User: What is the target?

Expert: It is an acyl-CoA thioester hydrolase, paired here with an 85-residue minibinder. All the structures and binding outcomes we discuss are computed rather than measured.

User: The target sequence is: MDHHNRHVYECQLRWGDMDALGHVNNGRYVDYLQDARVEFIFATASKAGVDTLETGLVVSRYEVQYRAPLHYRPEPVRIELWISEIKAASFTIDYEIVDLEPERRVYVQARSRLVPFDFDANRLRRITPAERAVLDGLVGA

The starting binder is: GKIIRVRVKSRHVVDKKKKTVTVKAKIKVNDPNASISIDALYDDENDELLVATRVEGEVFAKVIPLPDDEIVVVNLEQNLEVEVN

The predicted pose of the binder on its target:
């Protein structure tokens, strides 16, 4: 399957994120994925003028698959992310944490299910047509 | 400051004859005065029920796949349990 329309986030590693074996602590990966997601959505929503995607998303579920250990190094690791599915009241982001050189190596594959919530009205809501148009442009593989 | 510890568990029961789904949420908190609300949204296009529980400023969301049945009514039942730490 060809990779297309993936957003790239360059994730700086911190020495303090390593466990006693010298690998990124498994719990730390979720923080990296959150950082990537926030940057992805803010960059896109601000550009399109759809502010509701910035402030009203709740993560329903993370699925994380650990493929290879990631050791500390000063160079950032690449996080690729894209929208894989859009439903009437939720959407899914897929992620890969990878290195490209000397060859593609996948450390983590993950996905998150995002659910819009209107904090002012205190209720769940559907994705609006304006939001849907923005999200449609982010669909990838 | 006050620390509010929350655990939310839910289950659901479908009655195909009445075309209803009932969500039974068990909410465990350490403060009987915590503000708690529950909301649901049925996505009939995808046969999914979204359920959100809000405890103070925190929102916990769950997506429940439902059978390929036409649901007309969503019932929300809340059981609050208070645990003192």
């Amino acid at each position: 399957m060809d990779h297309h329309n993936r957003h790239v986030y360059e994730c700086q590693l911190r020495w303090g994120d390593m466990d006693a074996l010298g690998h990124v602590n498994n719990g730390r990966y979720v923080d990296y994925l959150q950082d990537a997601r926030v940057e992805f959505i803010f960059a896109t929503a601000s550009k399109a003028g759809v502010d509701t995607l910035e402030t009203g998303l709740v993560v329903s579920r993370y699925e994380v698959q650990y493929r290879a250990p990631l050791h500390y190094r000063p160079e950032p690791v690449r996080i690729e992310l894209w929208i894989s599915e859009i439903k009437a009241a939720s959407f899914t982001i897929d992620y890969e944490i990878v290195d490209l050189e000397p060859e593609r190596r996948v450390y983590v594959q993950a996905r998150s299910r995002l659910v819009p919530f209107d904090f002012d009205a205190n209720r769940l809501r559907r994705i609006t047509p304006a939001e849907r148009a923005v999200l449609d442009g982010l669909v990838g593989a | 400051g006050k620390i509010i510890r929350v655990r939310v568990k839910s289950r659901h029961v479908v009655d195909k004859k009445k075309k209803t789904v009932t969500v039974k949420a068990k909410i465990k908190v350490n403060d009987p005065n915590a503000s708690i609300s529950i909301d649901a949204l049925y996505d009939d296009e995808n046969d999914e029920l979204l359920v959100a529980t809000r405890v103070e400023g925190e929102v916990f969301a769950k997506v429940i796949p439902l059978p390929d049945d036409e649901i007309v009514v969503v019932n929300l039942e809340q059981n609050l349990e208070v645990e003192v730490n």

Where does the binder sit?

Expert: Three of its strands lie against strands and loops of the target. The site has a hydrophobic patch formed by target Val58, Val115, Phe117, Phe119 and Leu124, along with the positively charged Lys87, Arg113, Arg123, Arg125 and Arg126.

User: The first trial is V63F, in the binder's fifth strand. What happens?

Expert: V63F is predicted to be neutral. Valine rests against target Arg113, and phenylalanine also reaches target Ser60, Ser90 and Val115. However, binder Glu48, Arg54 and Ala61 each lose a packing contact, which may offset the gains. The starting design remains the running best.

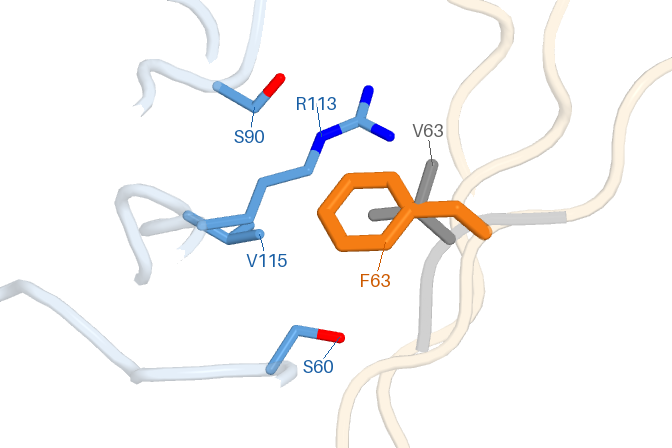
V63F, with the old side chain in gray, the new one in orange, and target Ser60, Ser90, Arg113 and Val115 in blue. Here and below, any dashes link polar atoms that lie close in one sampled model; some don't hold up in repeat predictions, and the text doesn't count them.

User: What about A52I, in the fourth strand?

Expert: This change is predicted to be neutral and is not kept. Like alanine, isoleucine lies against target Phe117 and Leu124. A few contacts appear elsewhere, including a salt bridge from binder Asp44 to target Arg126, while binder Ala61 loses its backbone hydrogen bond to target Ser60.

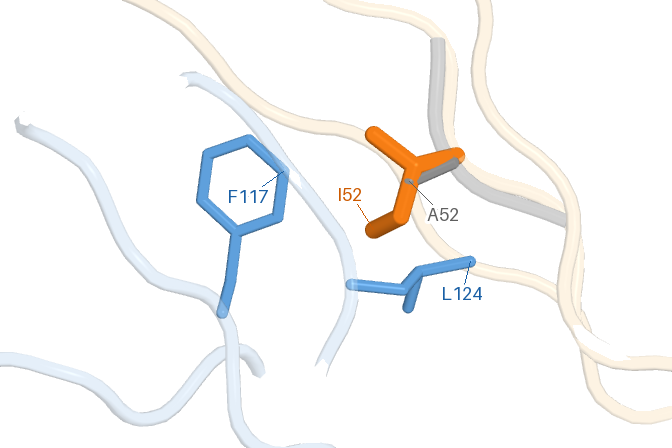
A52I with target Phe117 and Leu124.

User: How does P67G, in a loop, fare?

Expert: P67G is predicted to be beneficial and joins the running best. Neither residue makes lasting contact with the target, and binder Arg54 stops packing against target Phe117, so the contacts don't explain the gain. Glycine may let the loop adopt a shape that proline's ring prevents.

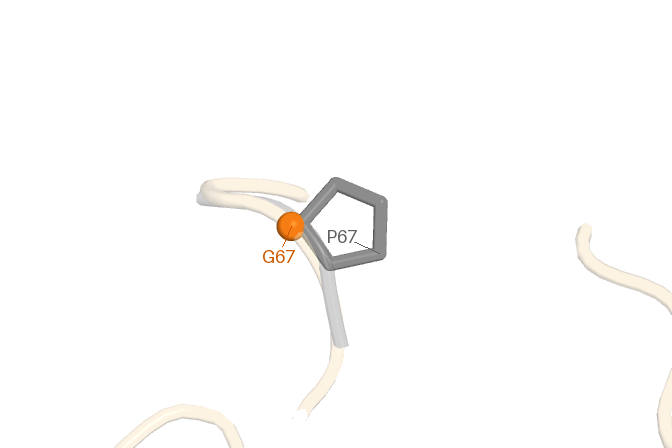
P67G, with no target residue near enough to show.

User: And L50I, in the fourth strand?

Expert: The swap is predicted to be neutral, so leucine stays. Both side chains touch target Ala89 and Val115, and isoleucine adds target Leu124. These equally sized hydrophobic residues appear to serve about equally well.

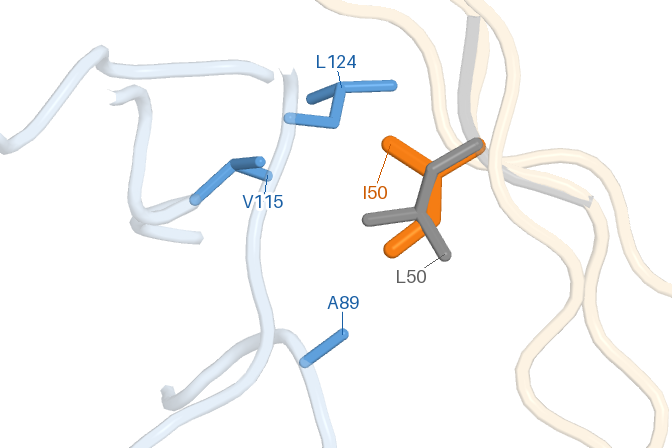
L50I with target Ala89, Val115 and Leu124.

User: What does L41E do in the third strand?

Expert: It is predicted to be deleterious and is dropped. Leucine lies across target Leu124, Arg125 and Arg126. Glutamate forms a salt bridge with that last arginine but packs only against Leu124. The charge pair seemingly cannot replace leucine's broader packing, a reminder that arginines also offer nonpolar surface.

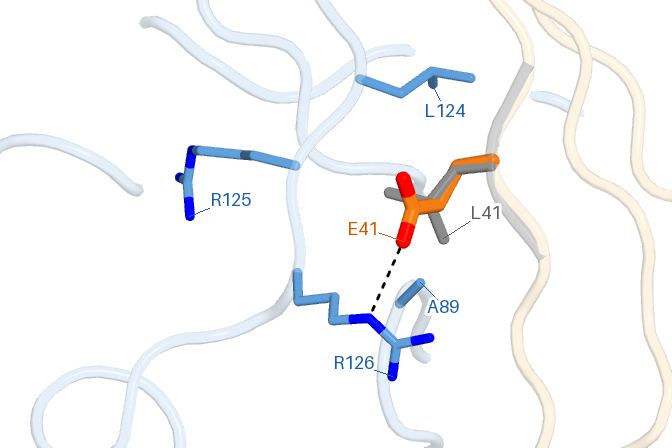
L41E with target Ala89, Leu124, Arg125 and Arg126.

User: What about the loop change N46Q?

Expert: N46Q is predicted to be deleterious, so asparagine stays. Both amides rest against target Lys87, and binder Leu50 gains contact with target Leu124. These contacts give no clear reason why the longer side chain does worse.

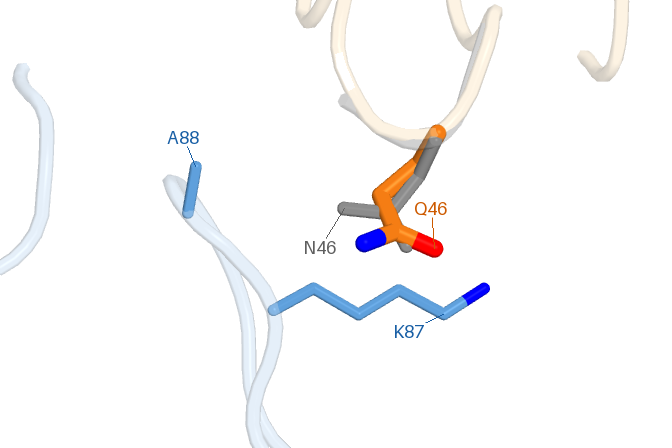
N46Q with target Lys87 and Ala88.

User: How does the trial of E48Y, in the fourth strand, turn out?

Expert: Tyrosine here is predicted to be deleterious and is not kept. Glutamate forms salt bridges with target Lys87 and Arg113, whereas tyrosine retains only the packing against the lysine. Losing both charge pairs probably outweighs the contacts gained by binder Asp44 and Leu50.

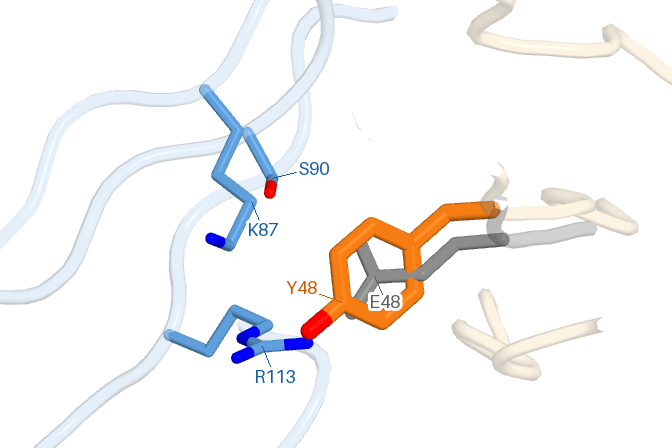
E48Y with target Lys87, Ser90 and Arg113.

User: Back at binder position 52, what does A52L do?

Expert: A52L is predicted to be strongly deleterious, and alanine stays. Leucine still touches target Phe117 and Leu124, while the backbone hydrogen bond between binder Ala61 and target Ser60 disappears. The neutral A52I loses that bond too, so neither this loss nor size alone explains the result. Leucine's different branching may fit poorly.

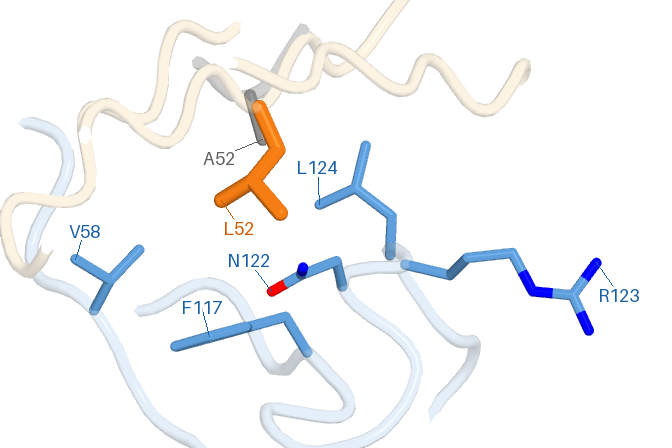
A52L with target Val58, Phe117, Asn122, Arg123 and Leu124.

User: And next door, V51N?

Expert: That change is predicted to be strongly deleterious and is discarded. Valine only grazes target Leu124, yet with asparagine the binder cannot be reliably placed on the target. Valine favors strands, so a polar replacement may unsettle the binder's own fold.

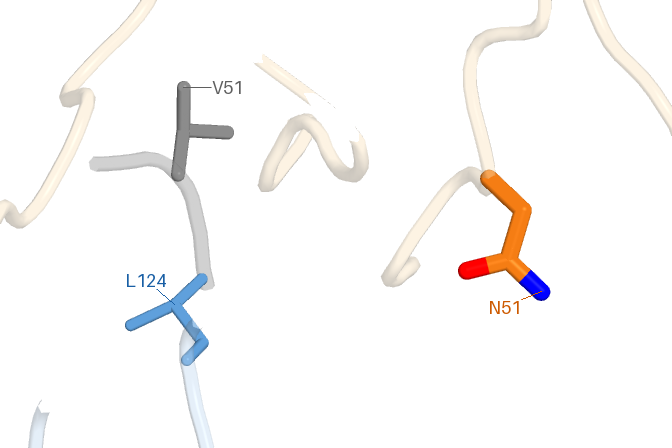
V51N overlaid on the earlier design's pose, with target Leu124.

User: What comes of D43F, in the third strand?

Expert: It is predicted to be strongly deleterious, leaving the running best unchanged. Aspartate touches target Ala88 and hydrogen-bonds to its backbone. Phenylalanine reaches target Ala88, Ala89 and Arg126 but cannot make that bond, and binder Ala61 loses its backbone bond to target Ser60. The extra packing seems a poor trade.

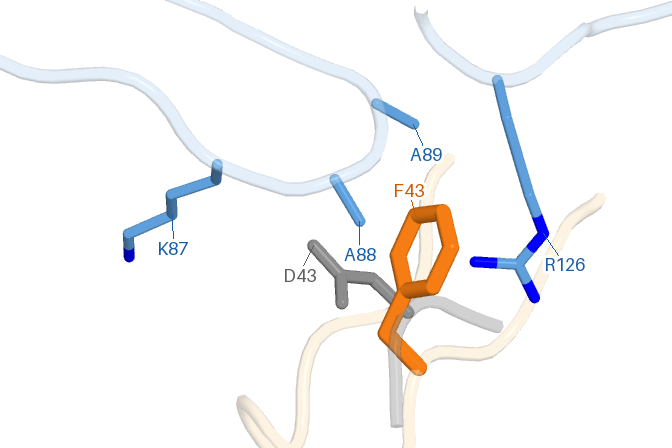
D43F with target Lys87, Ala88, Ala89 and Arg126.

User: What about A52Q?

Expert: Glutamine here is predicted to be strongly deleterious and is dropped. It keeps alanine's contact with target Leu124, loses target Phe117, and hydrogen-bonds to the backbone of target Asn122 and Leu124. Meanwhile, binder Ser37 and Asp39 lose their hydrogen bonds to those same two residues, suggesting that the amide disrupts an existing network.

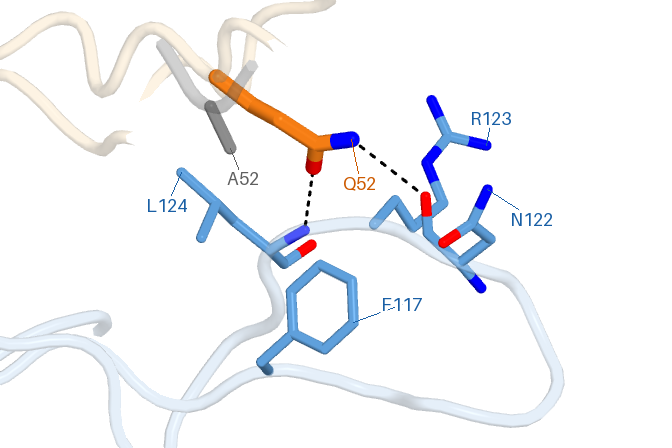
A52Q with target Phe117, Asn122, Arg123 and Leu124.

User: How does H12F, in the first strand, fare?

Expert: H12F is predicted to be beneficial and joins P67G in the running best. Neither ring holds a contact with the target, so the effect may come through the binder's fold. Binder Asp44 gains a salt bridge to target Arg126, but that also appears in trials without improvement and is not a sufficient explanation.

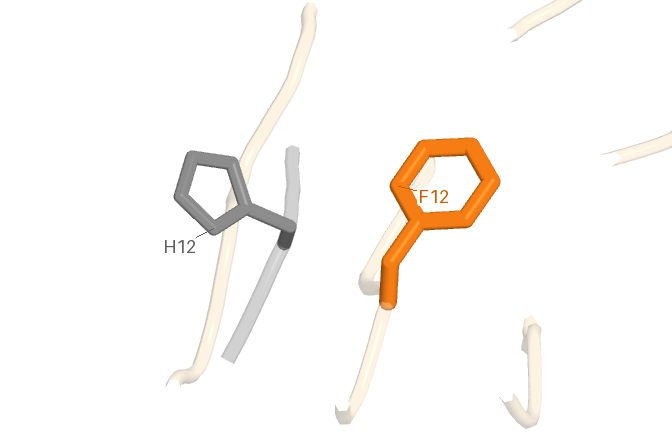
H12F, with no target residue near enough to show.

User: And A61Y, in the fifth strand?

Expert: This is predicted to be strongly deleterious, so alanine stays. Alanine sits against target Val58 and Val115, with a backbone hydrogen bond to target Ser60. Tyrosine touches target Ser60, Val115 and Leu124 but loses that bond and the Val58 contact. Binder Ser37, Glu48 and Leu50 also lose contacts, as though the ring shifts the interface.

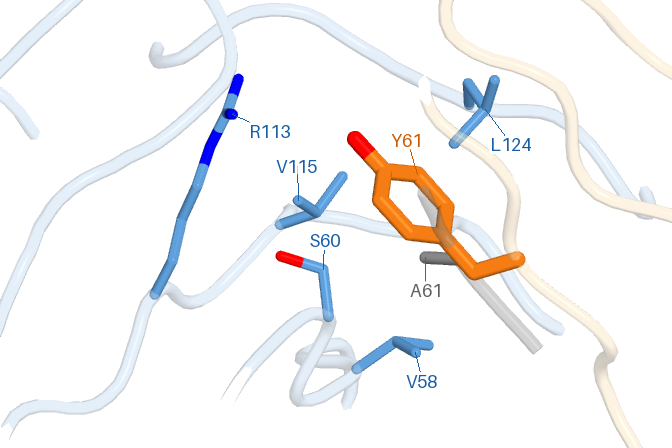
A61Y with target Val58, Ser60, Arg113, Val115 and Leu124.

User: What does E58V do in the same binder strand?

Expert: E58V is predicted to be neutral and is not carried forward. Neither glutamate nor valine engages the target consistently, which fits the lack of effect.

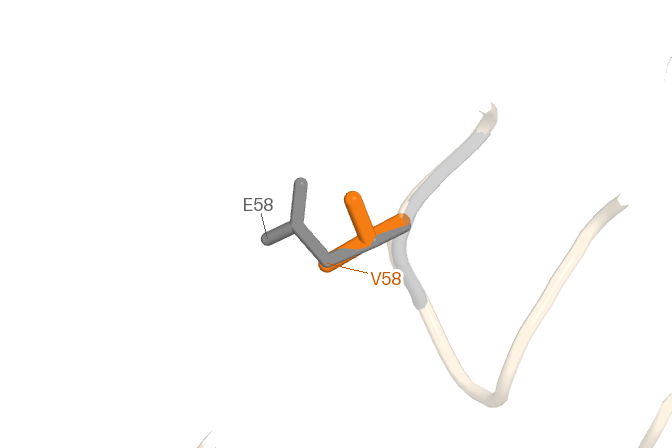
E58V, with no target residue near enough to show.

User: What happens with V63K?

Expert: Lysine here is predicted to be strongly deleterious and is discarded. Valine leans on target Arg113, whereas the variant yields no dependable bound arrangement. Since phenylalanine is tolerated, repulsion from that arginine is a likelier cause than size.

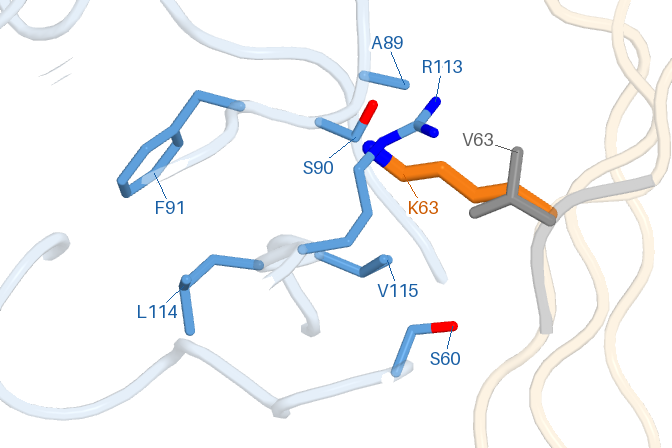
V63K overlaid on the earlier design's pose, with target residues including Ser60, Ser90, Arg113 and Val115.

User: And the loop change E45K?

Expert: It is predicted to be deleterious, so glutamate stays. Glutamate just brushes target Ala88, and lysine makes no lasting contact. Binder Asp43 gains packing against target Ala88, but binder Asp44 loses its salt bridge and binder Ala61 loses contact with target Val58. Added positive charge may suit this basic site poorly.

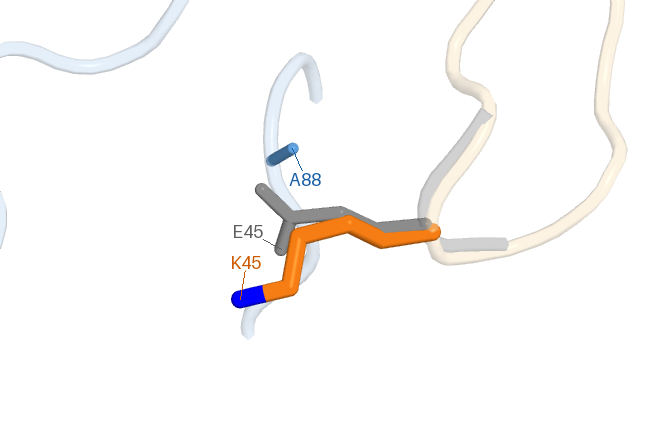
E45K with target Ala88.

User: Which design is best overall?

Expert: The design carrying P67G and H12F is predicted to be far better than the start, and its interface is modelled with confidence. Its sequence is: GKIIRVRVKSRFVVDKKKKTVTVKAKIKVNDPNASISIDALYDDENDELLVATRVEGEVFAKVIPLGDDEIVVVNLEQNLEVEVN

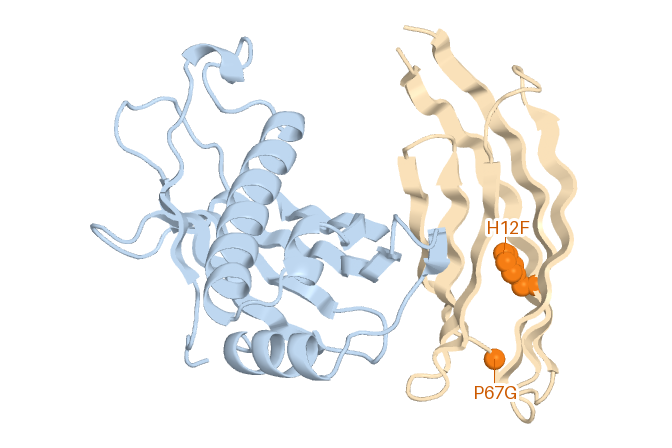
The final complex, with the target in pale blue, the binder in pale orange, and the changes H12F and P67G as orange spheres.

User: What does this target want from a binder?

Expert: The predictions favor hydrophobic side chains along the contacting strands. Binder Leu41 spans target Leu124 to Arg126, binder Val59 meets target Val58, Phe117 and Phe119, and binder position 50 takes leucine or isoleucine. Binder position 52 suits alanine and tolerates isoleucine, position 61 favors alanine over tyrosine, and position 63 accepts valine or phenylalanine.

Around these, they favor acidic and hydrogen-bonding groups. Binder Glu48 pairs with target Lys87 and Arg113, binder Asp39 with target Arg123, and binder Asp44 with target Arg126, while binder Ser37 hydrogen-bonds to target Asn122. Binder Asp43, Asn46 and Val51 are each preferred to the one alternative tried.

In the binder, the predictions disfavor lysine at 45 or 63, leucine or glutamine at 52, glutamate at 41, and the aromatic replacements tried at 43, 48 and 61. Both gains arise at positions without steady target contact, so the predictions favor preserving this interface while exploring the fold that supports it.